Biochemist: Which surface of the target does the nanobody cover? The target is a DUF910 family protein from Bacilli, or possibly one domain of it.

Target sequence: MKTVYDVRQLLKKYGTFVYTGDRIGDIELMEMEIDDLFSYKFIHQDDYTFAKLILRKERTRLSRREEKW

Starting nanobody: QVQLQESGGGLVQPGGSLRLSCAASGLTFSTYLIGWFRQAPGKEREFVAMILLGDGFTDYADSVKGRFTISRDNGKNTVYLQMDSLKPEDTAVYYCAALRRVSRGGRYLYKIDSWGQGTQVTVSS

Co-folded model of the target and the binder:
Amino acid sequence: MKTVYDVRQLLKKYGTFVYTGDRIGDIELMEMEIDDLFSYKFIHQDDYTFAKLILRKERTRLSRREEKW
Amino acid sequence: QVQLQESGGGLVQPGGSLRLSCAASGLTFSTYLIGWFRQAPGKEREFVAMILLGDGFTDYADSVKGRFTISRDNGKNTVYLQMDSLKPEDTAVYYCAALRRVSRGGRYLYKIDSWGQGTQVTVSS
Repeated sequence: MKTVYDVRQLLKKYGTFVYTGDRIGDIELMEMEIDDLFSYKFIHQDDYTFAKLILRKERTRLSRREEKW
Repeated sequence: QVQLQESGGGLVQPGGSLRLSCAASGLTFSTYLIGWFRQAPGKEREFVAMILLGDGFTDYADSVKGRFTISRDNGKNTVYLQMDSLKPEDTAVYYCAALRRVSRGGRYLYKIDSWGQGTQVTVSS
């Protein structure tokens, strides 16, 4: 598991489809749904850890498009 | 109650075509999507294609883009999967599924509500 696409496939495998029309919104919702899969024991610690890291990294990347300090 | 009935599976040669049908009842078009999934022997079930019944938005797995087309009839509770340029790798049991819109975090997503019984597609020379 290496990409946001892979995280989407994991969610689709368990019957969850995220299409909000907003890239950051999709990422935020996917994080919540990944948390649920882990809490319900559908996915193991390794998949959970990688999915959360991938999504956080992508959210940070998208949020820094207009950086100001 | 949502009920789904697949049809149109069969045996076809590589490069051939099939059209699958999913007859759906008991659902509200504005809040559902229909998805097609497939499962080959010894493999996990995978997403193939989806259509939002309300506005007709579609999406596809990368492995079938350009070859498969999902559609619906206006005013009918039937969704079609047109499968062209079929390959042996497309051999699987194909399932349609109804997904219901669910509110989460102030946004909407879709979750599996119902599955069809499955229809076998075999691509073999």

Structural biologist: It covers a loop running from the target's Gly15 through Phe17 and Tyr19, along with the flanking helices. One carries Tyr5, Lys12 and Lys13, and the other sets Leu29 and Met32 among acidic residues. Numbering is sequential along each chain, with no antibody scheme. All structures and effects here come from computation, not experiment.

Biochemist: If the binder carried R104T, in CDR3, would its binding get stronger?

Structural biologist: No, it is predicted to weaken greatly. The binder's Arg104 lies against the target's Leu29, Met32 and Glu33 and forms salt bridges with Glu33 and Asp36. Threonine is short and uncharged, so it probably can do neither job, and the variant has no reliable modelled pose.

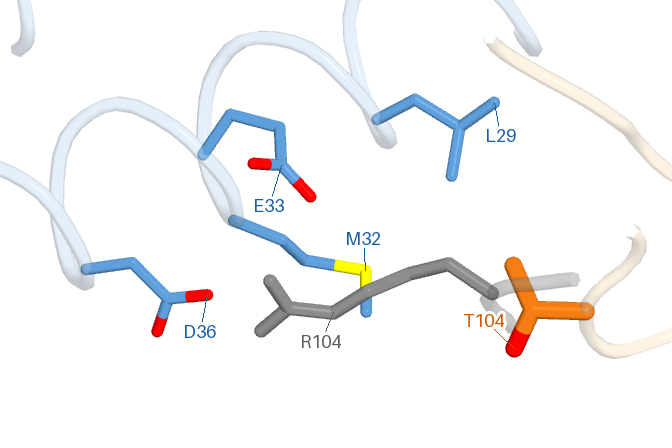
R104T beside the target's Leu29, Met32, Glu33 and Asp36, with the old side chain gray, the new one orange and target residues blue. Each close-up shows one of several predicted models, with close polar atoms joined by dashes; the text follows the consensus of the predictions, so the two can differ.

Biochemist: What would you expect R104F to do to binding, if anything?

Structural biologist: Probably weaken it severely. Phenylalanine could in principle cover the target's Leu29 and Met32, but it offers the nearby carboxylates no positive charge. Again no convincing complex emerges, which suggests that hydrophobic bulk cannot stand in for arginine.

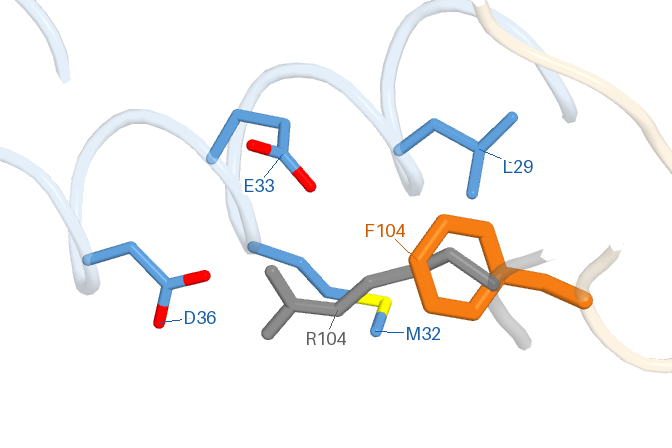
R104F with the target's Leu29, Met32, Glu33 and Asp36.

Biochemist: After L109Y, also in CDR3, does binding go down?

Structural biologist: Yes, the prediction is that it drops. The binder's Leu109 nestles against the target's Val18, Leu29 and Glu33. Tyrosine keeps those contacts, reaches Thr16 and hydrogen-bonds to Glu33, while the binder's Arg107 gains contact with Leu29. However, the binder's Arg104 stops packing against Glu33, and its Lys111 loses a hydrogen bond to Thr16. The larger ring may disturb its neighbours.

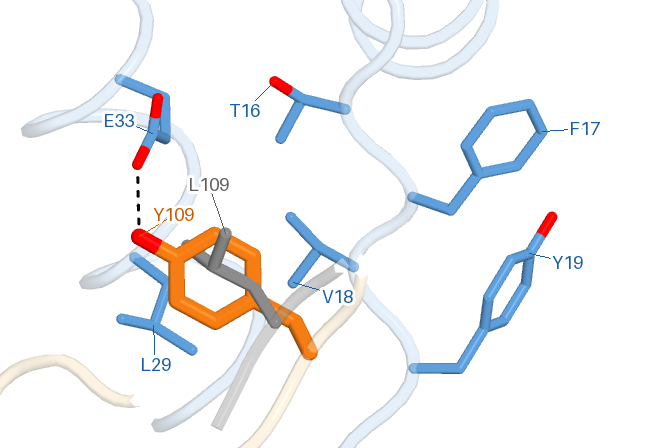
L109Y among the target's Thr16, Val18, Leu29 and Glu33.

Biochemist: Should K111S be considered a gain-of-binding variant?

Structural biologist: No, it shows a large computed loss. Lys111, in the binder's CDR3, rests on the target's Thr16, hydrogen-bonds to it and forms a salt bridge with Glu33. Serine lacks the length and charge to link loop and helix this way, which may be why the variant cannot be placed with confidence.

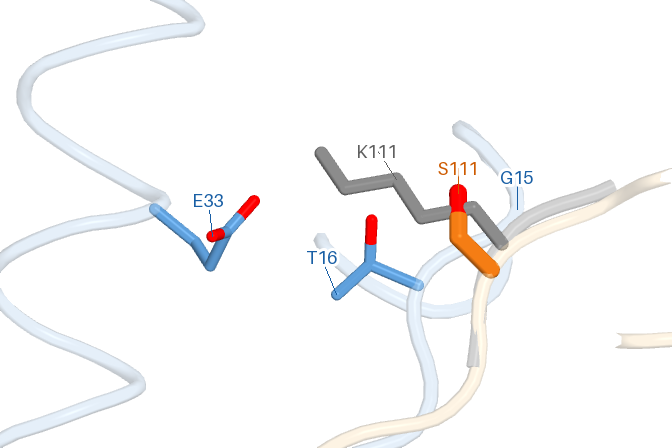
K111S near the target's Gly15, Thr16 and Glu33.

Biochemist: Would K111R make the binder hold more tightly?

Structural biologist: No, predicted binding weakens, though less than with serine. Arginine keeps the hydrogen bond to the target's Thr16 and the salt bridge with Glu33, but no longer packs against Thr16. The binder's Asp62 also loses touch with the target's Tyr5. Charge seems to preserve the pose, while the slimmer lysine fits better.

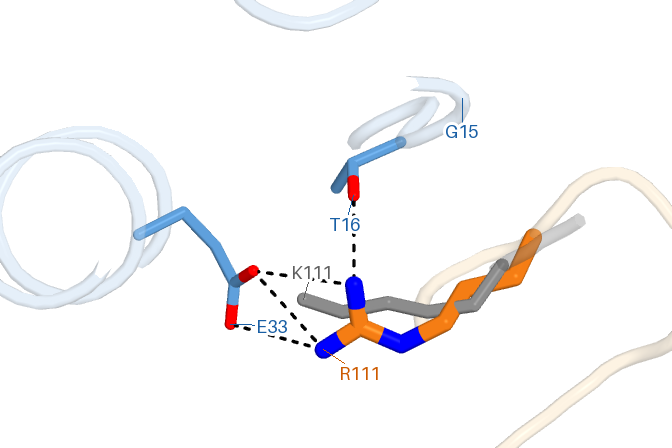
R replacing K at position 111 (K111R), near the target's Gly15, Thr16 and Glu33.

Biochemist: What do you expect from L52Y, in CDR2?

Structural biologist: It probably strengthens binding. The binder's Leu52 has no lasting contact with the target, whereas tyrosine packs against the target's Tyr19, plausibly because its ring reaches further and offers a broad face. The binder's Arg107 also picks up the target's Leu29, although Lys111 lets go of the target's Thr16. This variant becomes the best design so far.

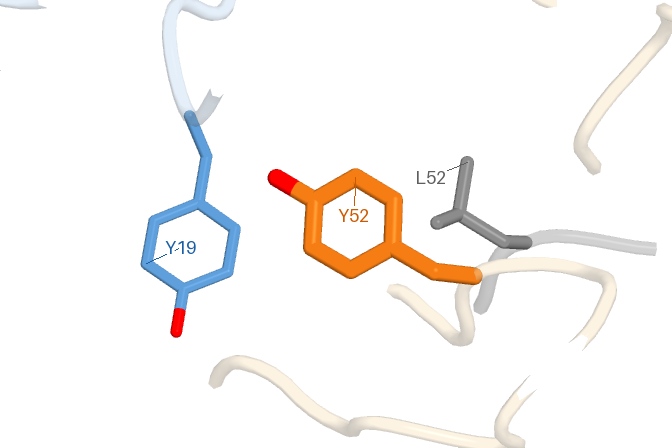
L52Y beside the target's Tyr19.

Biochemist: With Tyr52 in place, does I112R in CDR3 lower binding?

Structural biologist: No, modelled binding goes up, and the replacement is kept. Both isoleucine and arginine lie against the target's Gly15 and make a backbone-to-backbone hydrogen bond with it. The contacts are unchanged, so they do not explain the gain.

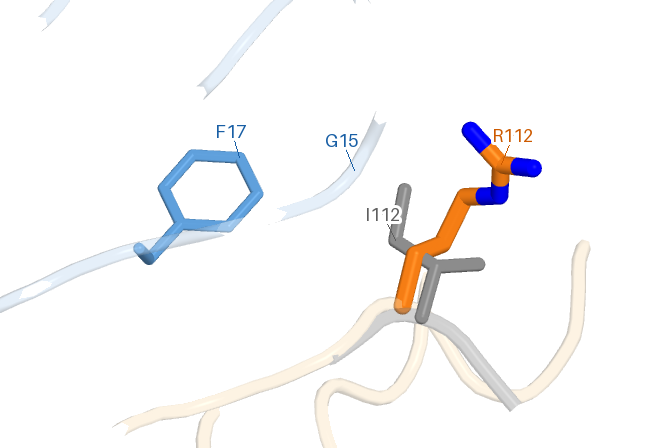
I112R with the target's Gly15 and Phe17.

Biochemist: Does adding M50L, in CDR2, count as a gain of binding?

Structural biologist: Yes, a large predicted gain. In the best design so far, the binder's Met50 packs against the target's Phe17, and leucine does the same. A branched, less flexible side chain may sit more snugly against that ring, but the contacts alone do not show why. Leu50 is carried forward with Tyr52 and Arg112.

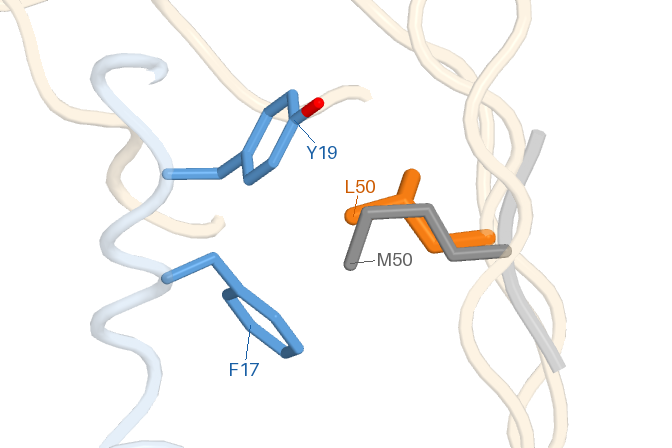
M50L next to the target's Phe17 and Tyr19.

Biochemist: If that design carried Y52T, would binding get stronger?

Structural biologist: No, it is expected to weaken sharply. Threonine gives up the binder's tyrosine contact with the target's Tyr19. The binder's Asp55, which by now packs against Tyr19 and hydrogen-bonds to it, loses both interactions. The binder's Leu50 and Asp59 engage Tyr19 instead, Asp59 with a hydrogen bond, but apparently cannot compensate. Like the original leucine, threonine seems unable to reach that ring.

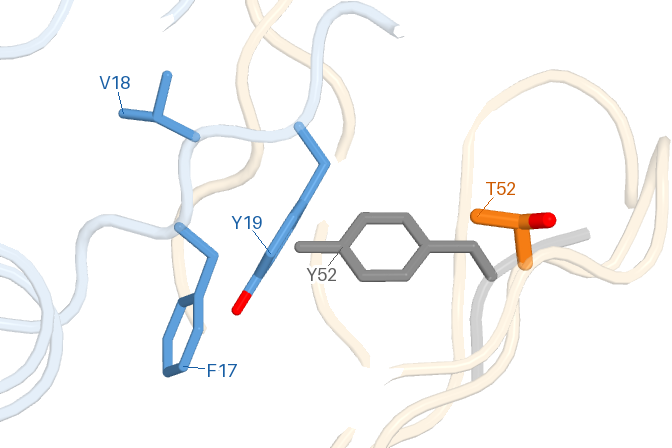
Y52T with the target's Phe17, Val18 and Tyr19.

Biochemist: What would R107G, in CDR3, do to binding?

Structural biologist: Probably weaken it. The binder's Arg107 stretches across the target's Thr20, Gly25 and Leu29 and forms a salt bridge with Glu28. Glycine keeps none of this, and the binder's Leu109 trades contact with the target's Leu29 for Thr16. The complex still forms in the model, so this arginine appears to reinforce the interface without being indispensable.

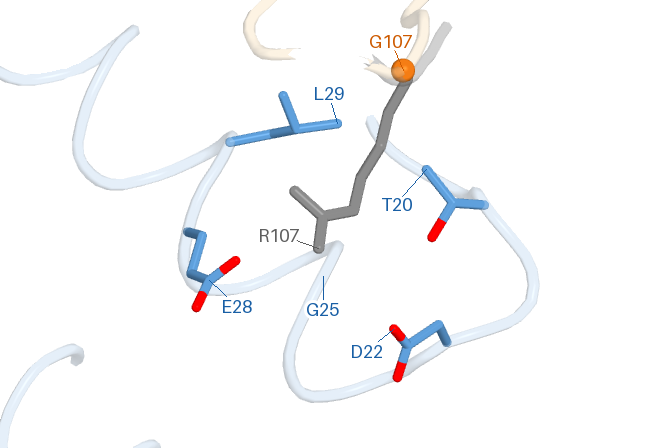
R107G near the target's Thr20, Gly25, Glu28 and Leu29.

Biochemist: Does binding fall when the best design so far takes R104S?

Structural biologist: Yes, steeply, by prediction, and no dependable pose remains. Serine can hydrogen-bond, but it is presumably too short to cover the target's Leu29 and Met32, and it cannot form arginine's salt bridges with Glu33 and Asp36. The gains elsewhere do not make up for that.

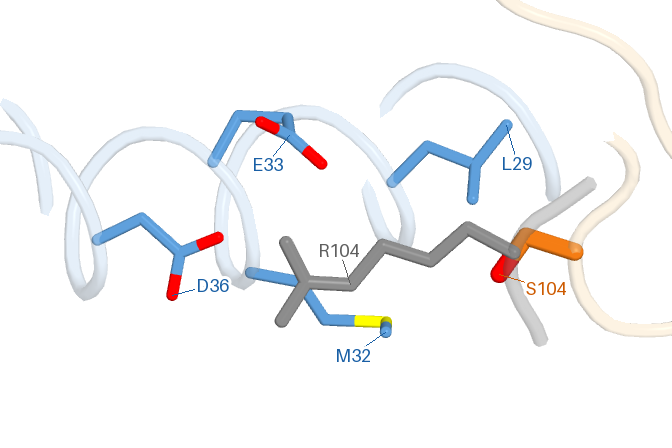
R104S facing the target's Leu29, Met32, Glu33 and Asp36.

Biochemist: Would you class R104Y as a gain-of-binding variant?

Structural biologist: No, the computed loss is large, and the binder's placement is again uncertain. Tyrosine offers both bulk and a hydroxyl, yet fares like threonine, phenylalanine and serine. All lack a positive charge on a long, flexible chain, which is likely what the target's Glu33 and Asp36 call for.

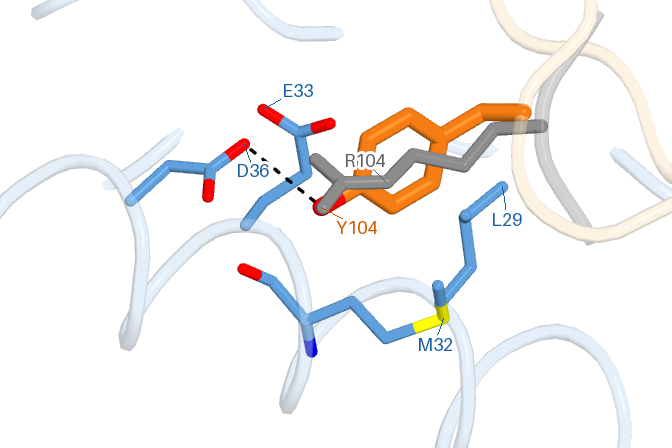
R104Y alongside the target's Leu29, Met32, Glu33 and Asp36.

Biochemist: If the binder went back to isoleucine with R112I, would it bind more strongly?

Structural biologist: No, predicted binding stays about the same, so Arg112 remains. Isoleucine keeps the packing and backbone hydrogen bond with the target's Gly15 and also touches Phe17. The binder's Leu109 gains contact with the target's Thr16, while Lys111 loses the hydrogen bond to Thr16 that it had regained. Arginine's earlier advantage is not evident now that Leu50 is present, so the backbone may matter more here than the side chain.

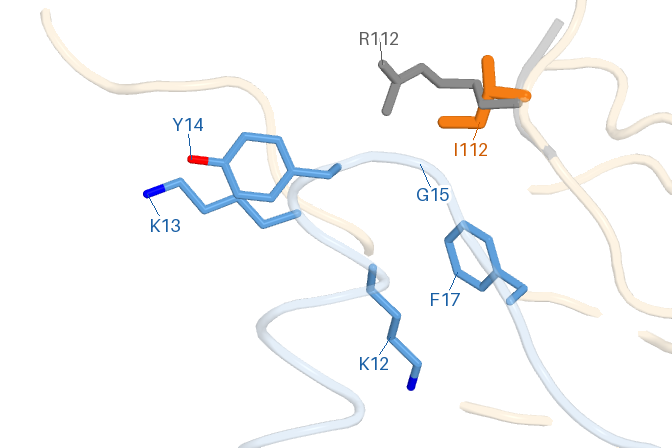
R112I near the target's Lys13, Tyr14, Gly15 and Phe17.

Biochemist: What effect would you expect from D55N, in CDR2?

Structural biologist: Probably much weaker binding. The binder's Asp55 packs against the target's Tyr19 and hydrogen-bonds to it, while asparagine makes no stable contact with the target. The two are nearly the same size, so the charged carboxylate may be the better partner, perhaps for the tyrosine hydroxyl.

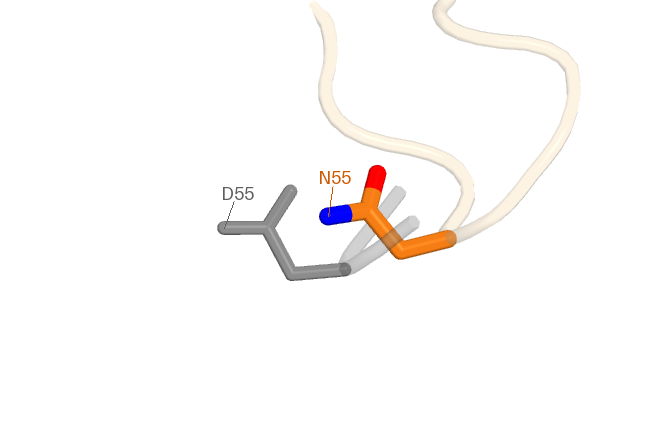
D55N, with the old binder laid onto the new pose and no target residue close enough to be drawn.

Biochemist: And after D55E, does binding go down?

Structural biologist: Yes, it falls a long way in the model. Glutamate keeps the charge but loses both the hydrogen bond and the packing with the target's Tyr19. Its extra methylene may misplace the carboxylate. Together with asparagine, this suggests that the position needs both aspartate's charge and its length.

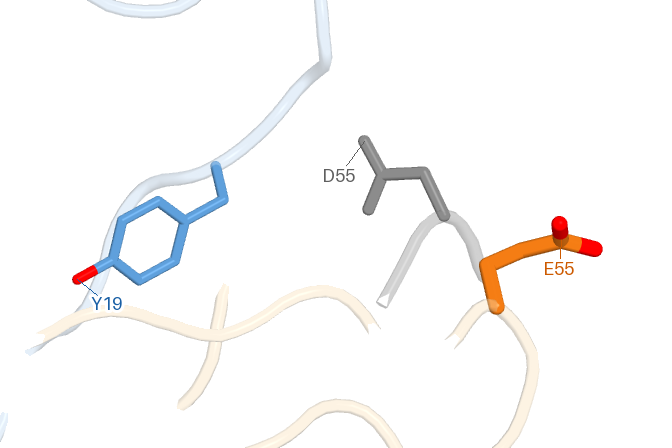
D55E with the target's Tyr19.

Biochemist: Should Y110T, in CDR3, be considered a gain of binding?

Structural biologist: No, it is predicted to lose heavily, with no trustworthy pose. The binder's Tyr110 makes a backbone-to-backbone hydrogen bond with the target's Phe17. Threonine could in principle do that too, so the contact does not explain the loss. The ring may help hold CDR3 in shape.

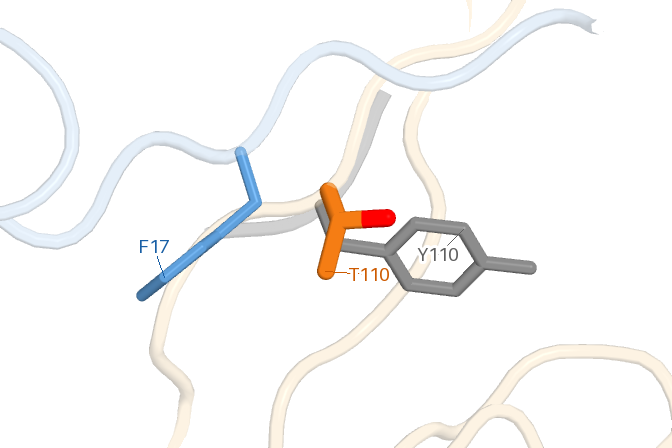
Y110T beside the target's Phe17.

Biochemist: Which design comes out best overall?

Structural biologist: The one carrying M50L, L52Y and I112R. Its modelled interface is confident, and it is predicted to bind far better than the starting nanobody.

Final sequence: QVQLQESGGGLVQPGGSLRLSCAASGLTFSTYLIGWFRQAPGKEREFVALIYLGDGFTDYADSVKGRFTISRDNGKNTVYLQMDSLKPEDTAVYYCAALRRVSRGGRYLYKRDSWGQGTQVTVSS

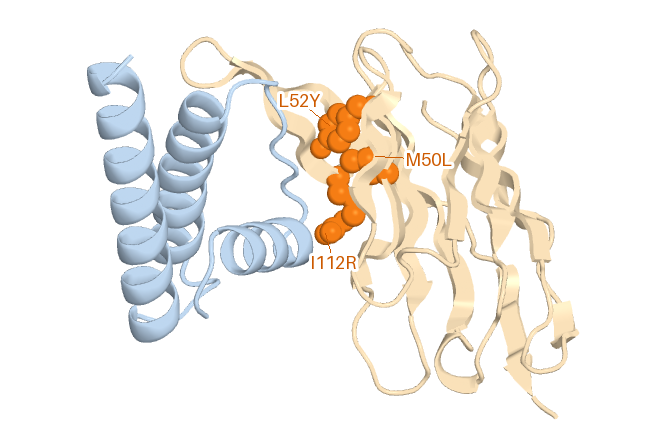
The whole final complex, with the target pale blue, the binder pale orange and the side chains that differ from the start as orange spheres.

Biochemist: So what does this target want from a binder?

Structural biologist: On the acidic helix, the predictions favor long, positive side chains: the binder's Arg104 for the target's Glu33 and Asp36, Lys111 for Glu33, and Arg107 for Glu28. Among them, the binder's position 109 does better with leucine than tyrosine against the target's Val18 and Leu29.

Along the target's loop, they favor hydrophobic cover for Phe17, with leucine at binder position 50 joining Phe37, Phe47 and Leu99. The target's Tyr19 is best served by the binder's Tyr52 and Asp55, with Phe57 alongside. Binder positions 110 and 112 make backbone hydrogen bonds to the loop. Position 110 prefers tyrosine to threonine, while 112 accepts arginine or isoleucine in the final design.

The predictions argue against removing the positive charge at binder positions 104, 107 or 111, shrinking the rings at 52 or 110, or assuming that a similar residue will do, since K111R, D55N and D55E all lower computed binding.